The target was a bacterial transcription factor zinc-finger domain-containing protein, possibly a single domain of it.

Target sequence: MNKRMKMCPACQQGYLYHSKPKYLHDEIILCDECDAVWLKGMNIFYGEYEKDFYSYVPFMESQGITSECIWEGDLFDHPYYEDENSNDMD

Starting binder sequence: NSAIERAIIKKNYEQLVNRVKRLEIKVKKIDEKELIEDFEKLAEKFEDVKKVYNSKGLNSFSDRIELKDKAKNVSILLDELFEVVKEKELKKQ

A model of the two together, with the target as the first chain:
Amino acid sequence: MNKRMKMCPACQQGYLYHSKPKYLHDEIILCDECDAVWLKGMNIFYGEYEKDFYSYVPFMESQGITSECIWEGDLFDHPYYEDENSNDMD
Amino acid sequence: NSAIERAIIKKNYEQLVNRVKRLEIKVKKIDEKELIEDFEKLAEKFEDVKKVYNSKGLNSFSDRIELKDKAKNVSILLDELFEVVKEKELKKQ
Repeated sequence: MNKRMKMCPACQQGYLYHSKPKYLHDEIILCDECDAVWLKGMNIFYGEYEKDFYSYVPFMESQGITSECIWEGDLFDHPYYEDENSNDMD
Repeated sequence: NSAIERAIIKKNYEQLVNRVKRLEIKVKKIDEKELIEDFEKLAEKFEDVKKVYNSKGLNSFSDRIELKDKAKNVSILLDELFEVVKEKELKKQ
């Protein structure tokens, strides 16, 4: 399988992963280098004045998860690929 | 201006913390002795950044300059180690 990992549009250095933080009920999409986070169903892009993404620590705090707990779990559970949204069966 | 500068420094510091933690997770997963040793050297320099950030309160221009210099050095090491990690992850695929 020659699927391509999706490069993070925010930092253009890291790659996106499906993430399963231990205390978060929902899975999220995050960059493996910077703090960019997208929720499932969001359009994954980076706008100049409009951020269609979250910052990891403030997002986790808004969900009631703080301190070292935000780093627990499968943060990089599996890669997010370039064409995932077009191939998803739901 | 000083309030704006401190806010930028705080945001950059928080991003640095995030990058170090993400690198740590990947380095431990790869579990190679030389890579772990390189990360530990980076982590020691990052501890110096944390000490400056927490103990001085960013009240003076010289404190903010010291923090920026130390944080920049850690950021360079982060860039280098993330590239090594990416290469190793590609070889495993």

All structures and outcomes here are computational predictions, not laboratory measurements.

## N18L+E89V

These substitutions changed helices 1 and 3 of the starting binder, which had no reliable placement on the target. The variant's engagement likely faded. It also lacked a credible pose, so contacts could not explain the decline.

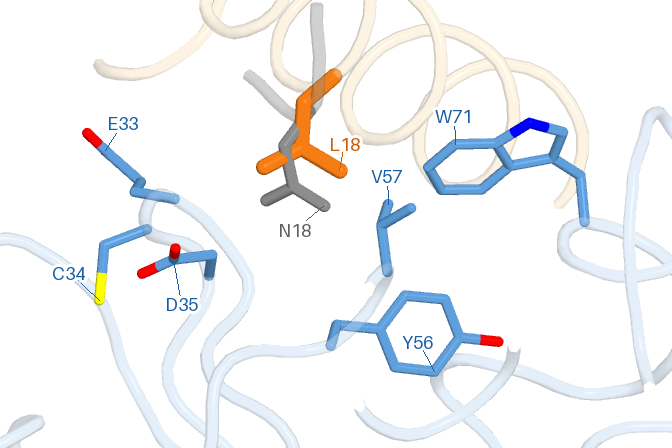
N18L near target E33, D35 and W71, with the old side chain gray, the new one orange and target residues blue. Dashes in these pictures mark polar contacts in a single prediction; the text goes by what most predictions agree on, which may be fewer bonds.

## K11E+K86H

Lysines in helices 1 and 3 of the starting sequence were replaced, neither with assignable contacts. The prediction: a far better binder, which became the parent sequence. H86 lay against target Y15, D32 and E33 and hydrogen-bonded to D32, while E11 made no lasting contact. Histidine may suit this aromatic and acidic patch, though neither substitution was tested alone.

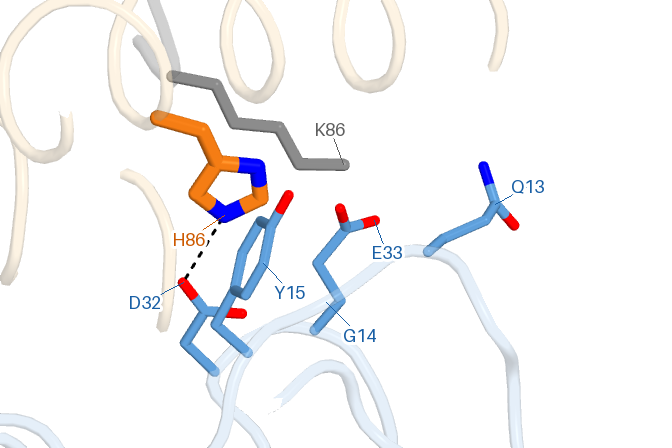
K86H beside target Y15, D32 and E33.

## R19V+L90H

Binder R19 formed a salt bridge with target E33, and L90 rested on target M5. The variant was expected to bind more weakly than the parent sequence. V19 only grazed E33, and H90 met target Y15 instead. The missing charge pair may have contributed.

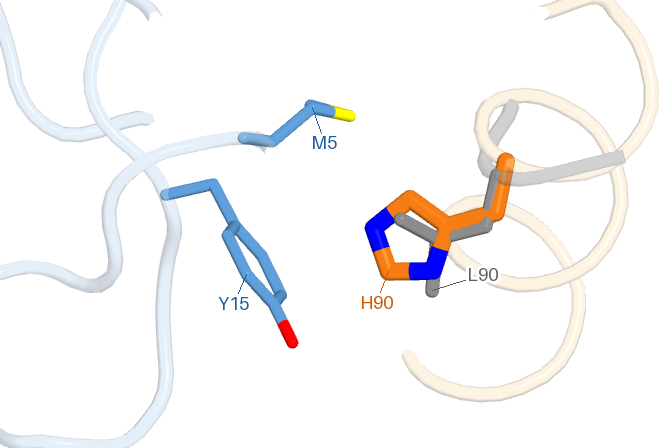
L90H with target M5 and Y15.

## E87A+L90F

In helix 3, E87 had no consistent partner, while L90 touched target M5. This variant's engagement likely intensified, and both substitutions were carried forward. Neither A87 nor F90 held a stable contact in this model, leaving the gain unexplained.

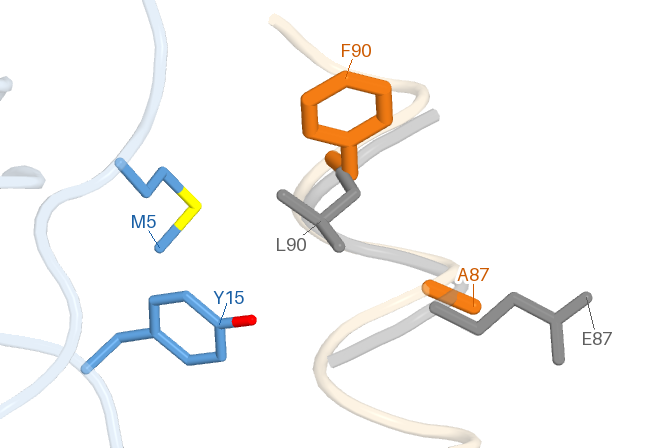
E87A+L90F with target M5 and Y15.

## F46N+E83A

Neither F46 in helix 2 nor E83 in helix 3 steadily touched the target. The prediction: a far worse binder. Their replacements also stayed clear, although binder R22 gained a hydrogen bond to the target's C34 backbone. Contacts did not explain the drop; losing a large hydrophobic residue might have unsettled the binder's own fold.

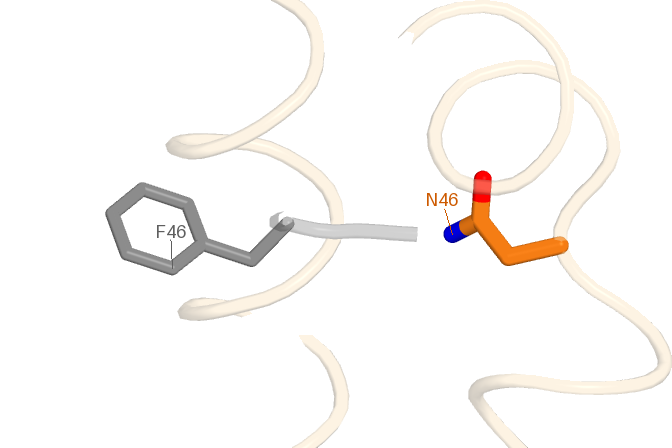
F46N, with the old binder laid onto the new pose and no target residue close enough to draw.

## K21V+E89Y

Binder K21 paired with target E68 and leaned on W71; binder E89 hydrogen-bonded to target Y17, near the like-charged D32. Much weaker binding was predicted. V21 kept only W71, while Y89 packed against target Y17 and F76 and bonded to the F76 backbone. Binder K29, D79 and H86 lost hydrogen bonds, suggesting that the added aromatic packing could not repay the polar losses.

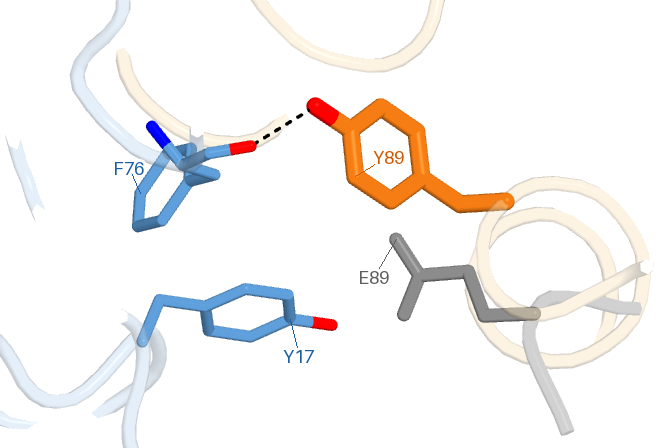
E89Y beside target Y17 and F76.

## N18D+I25K+K29R

Along helix 1, N18 touched target W71, I25 covered target W71 and F76, and K29 hydrogen-bonded to the F76 backbone. Engagement likely faded sharply. The variant could not be placed reliably, perhaps because new charges faced an aromatic surface, where shedding their water would be costly.

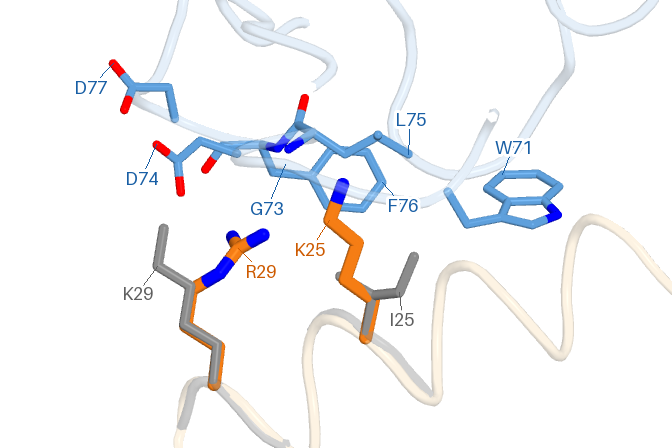
I25K+K29R laid onto the earlier pose, near target W71, F76 and D77.

## F82Q+E89L

Binder F82 lay across target D32 and E33, and E89 bonded to target Y17. The prediction: a much worse binder. Q82 hydrogen-bonded to both acids, but L89 scarcely reached Y17, and binder R19, K26 and D79 lost polar links. New hydrogen bonds apparently did not offset disruption of the surrounding network.

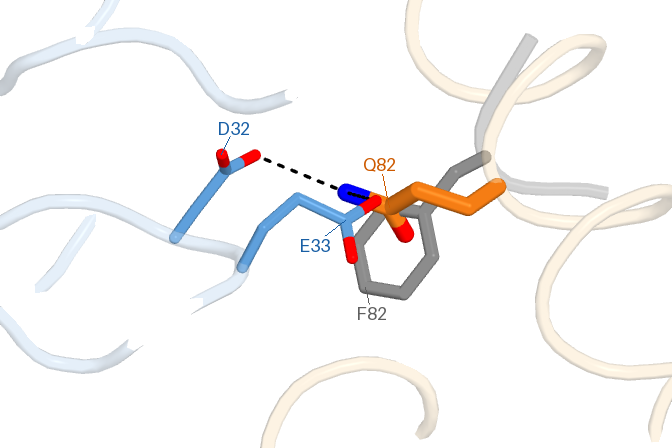
F82Q beside target D32 and E33.

## R19T+K26L

Binder R19 paired with target E33; K26 paired with target D32, hydrogen-bonded to Y17 and touched F76. Binding was expected to fall below that of the parent sequence. T19 merely brushed E33, while L26 preserved the packing without the polar bonds. Shape alone was probably insufficient beside these acids.

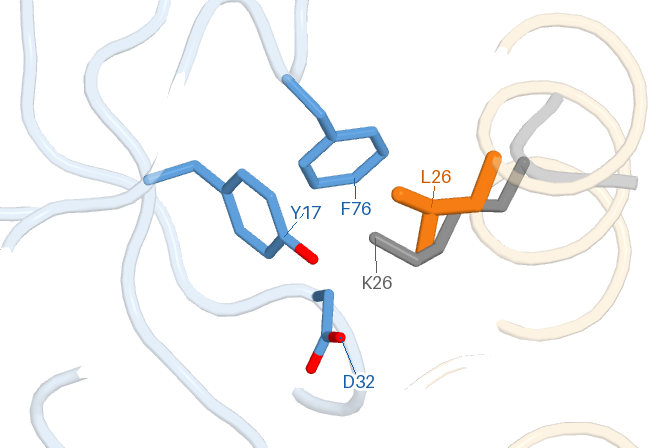
K26L among target Y17, D32 and F76.

## R19N+R22N

Binder R19 bridged to target E33, while R22 bridged to target D35 and nestled among D32, E33, W71 and F76. The variant's engagement likely fell steeply, and no dependable pose remained. Short, neutral asparagines presumably lacked the reach and charge this acidic loop favored.

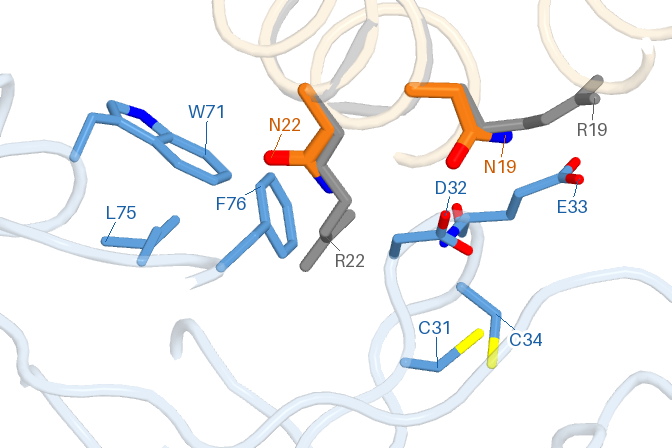
R19N+R22N laid onto the earlier pose, near target D32, E33, W71 and F76.

## F82R+E89Q

Binder F82 covered target D32 and E33, and E89 bonded to target Y17. The modelled result: a far worse binder. R82 paired with E33 and bonded to the target's Q13 backbone, while Q89 retained the Y17 bond. However, binder K29 and D79 lost hydrogen bonds and H86 lost its D32 packing, so the new salt bridge may have come at its neighbors' expense.

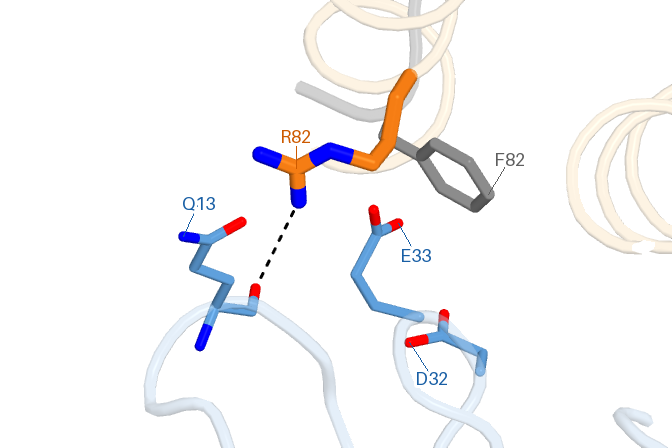
F82R with target Q13, D32 and E33.

## N12D+H86K+K91E

Binder H86 touched target Y15 and hydrogen-bonded to D32; N12 and K91 had no regular partners. The variant was expected to bind far more weakly. K86 kept Y15 but traded D32 for target E33 and the Q13 backbone, while D12 and E91 stayed unengaged. Either that exchange or added negative charge against an acidic target could have hurt.

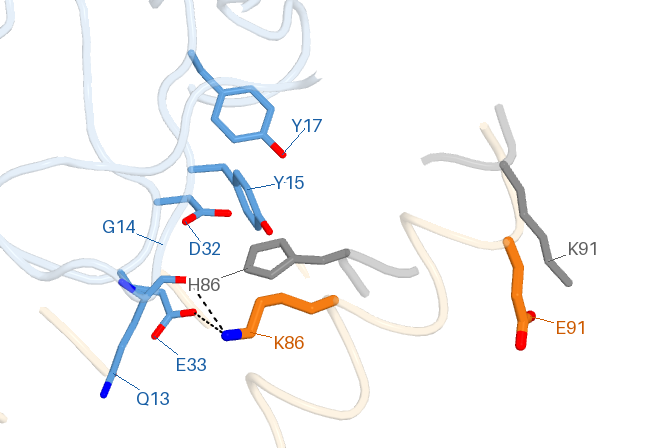
H86K+K91E with target Q13, Y15, D32 and E33.

## R22K+K26T

Binder R22 and K26 formed salt bridges with target D35 and D32, respectively. Engagement likely weakened greatly. K22 retained much of the packing and bonded to the target's C31 and C34 backbone, but T26 only skimmed target F76. Both salt bridges vanished, a plausible cause even though position 22 stayed positive.

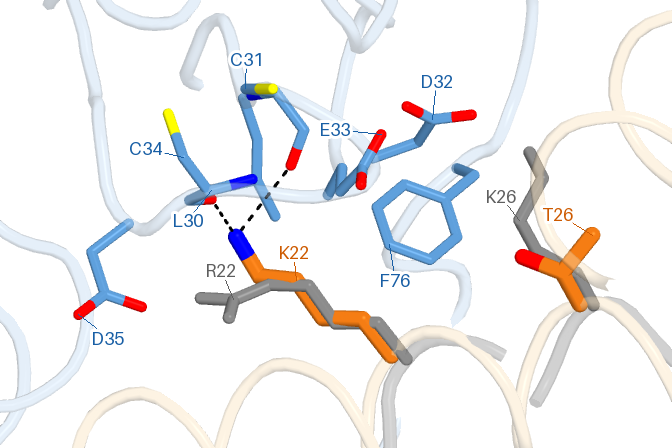
R22K+K26T with target C31, D32, C34, D35 and F76.

## Q15E+H86K+A87E

Binder Q15 grazed target D35, H86 engaged target Y15 and D32, and A87 had no steady partner. The prediction: a much poorer binder. Neither new glutamate held a contact. K86 bonded to the target's Q13 backbone and paired with E33, which binder R19 released, suggesting competition for that acid.

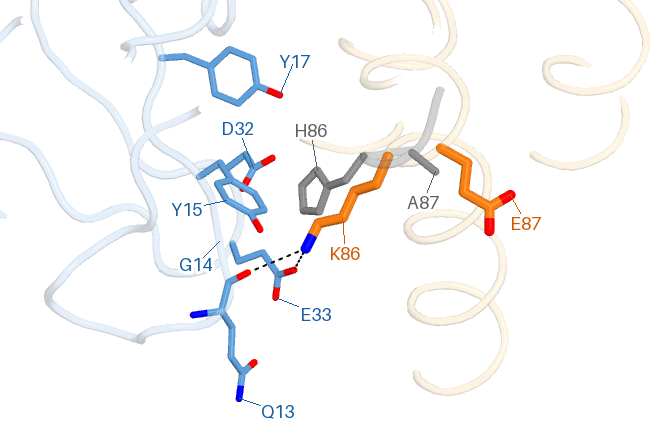
H86K+A87E with target Q13, Y15, D32 and E33.

## V84E+H86K

Binder V84 made no lasting contact, whereas H86 met target Y15 and D32. Binding was predicted to be far weaker than with the parent sequence. E84 stayed unengaged, and K86 again took up target E33 as R19 lost it. The recurring pattern cast suspicion on lysine here without isolating it.

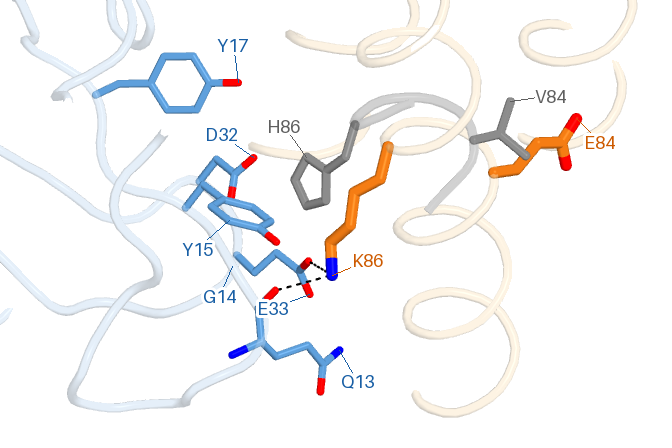
V84E+H86K with target Q13, Y15, D32 and E33.

## R19T+K26R+D79E

Binder R19 and K26 paired with target E33 and D32, while D79 hydrogen-bonded to target Q13. The variant's engagement likely dropped sharply, and no trustworthy placement emerged. K26R and D79E conserved charge, but their extra length may have compounded the loss of R19.

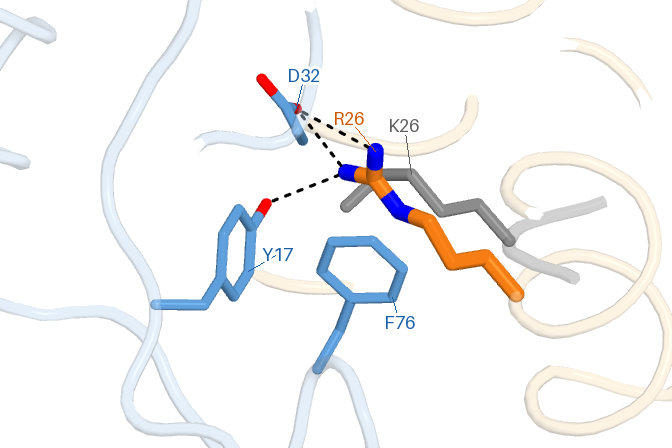
K26R with target Y17, D32 and F76.

## S2T+I25A+H86K

Binder S2 had no stable contact, I25 covered target W71 and F76, and H86 met target Y15 and D32. The prediction: a far worse binder. T2 remained unengaged, A25 touched target L75 and F76 but not W71, and K86 paired with target E33 in place of R19. Thinner aromatic packing and rearranged salt bridges may both have mattered.

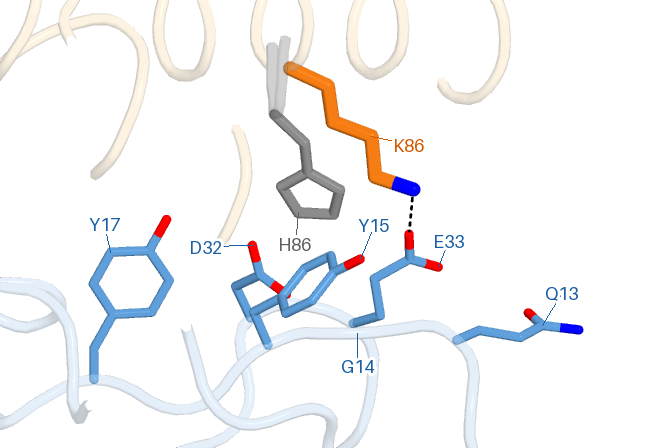
H86K with target Y15, D32 and E33.

## I30E+E83A+K92R

None of binder I30, E83 or K92 consistently touched the target. The variant was expected to bind more strongly, and it became the parent sequence. The new residues made no steady contacts either, though binder E89 gained packing against target M5. The benefit was probably indirect, and it suggested that E83A was tolerable despite its earlier showing with F46N.

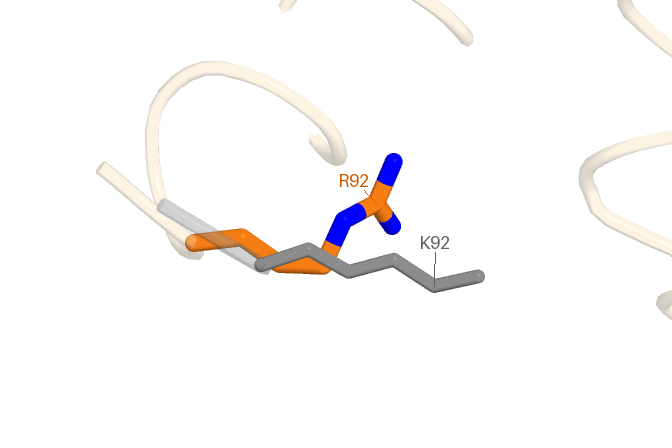
K92R, with no target residue close enough to draw.

## E11K+I25N+F90K

In the new parent sequence, E11 had no regular partner, I25 covered target W71 and F76, and F90 now rested on target M5 and Y15. Engagement likely faded severely, leaving no reliable pose. Polar replacements presumably suited these hydrophobic patches poorly, although E11K could also have contributed.

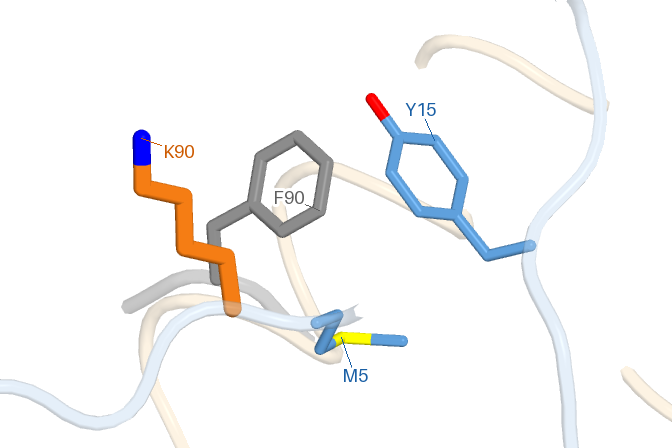
F90K laid onto the earlier pose, near target M5 and Y15.

## What the predictions favored

The best design carried K11E+I30E+E83A+K86H+E87A+L90F+K92R. It had a confidently modelled interface and was predicted to bind far better than the start.

Final sequence: NSAIERAIIKENYEQLVNRVKRLEIKVKKEDEKELIEDFEKLAEKFEDVKKVYNSKGLNSFSDRIELKDKAKNVSILLDELFAVVHAKEFKRQ

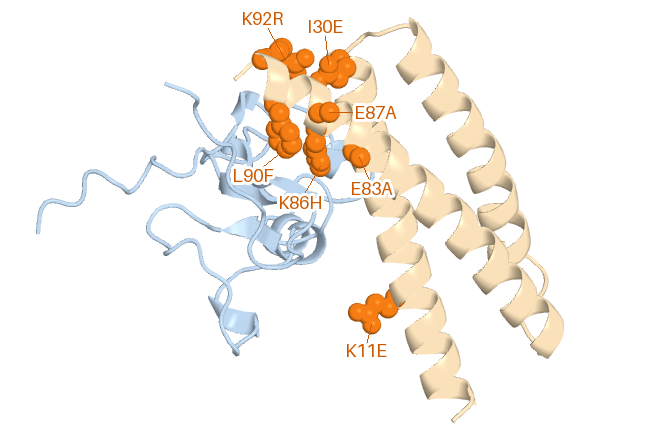
The final complex, with the target pale blue, the binder pale orange and side chains that differ from the start as orange spheres.

Binder helices 1 and 3 carried the interface. On helix 1, the predictions favored long, positive side chains: R19, K21, R22 and K26 paired with target E33, E68, D35 and D32, respectively, while K29 bonded to the target backbone at F76 and D77. Hydrophobic I25 covered target W71 and F76, with N18 also against W71.

On helix 3, they favored rings: F82 over target D32 and E33, H86 against target Y15 and D32, and F90 on target M5 and Y15. Binder D79, E89 and the terminal Q93 supplied hydrogen bonds to target Q13, Y17 and Y81, respectively.

Because substitutions always came in groups, these preferences remained inferences. The predictions argued against shortening or neutralizing helix 1's salt-bridging residues, making position 25 small or polar, and exchanging the rings at 82, 86 or 90 for flexible polar side chains, even where that created a new salt bridge.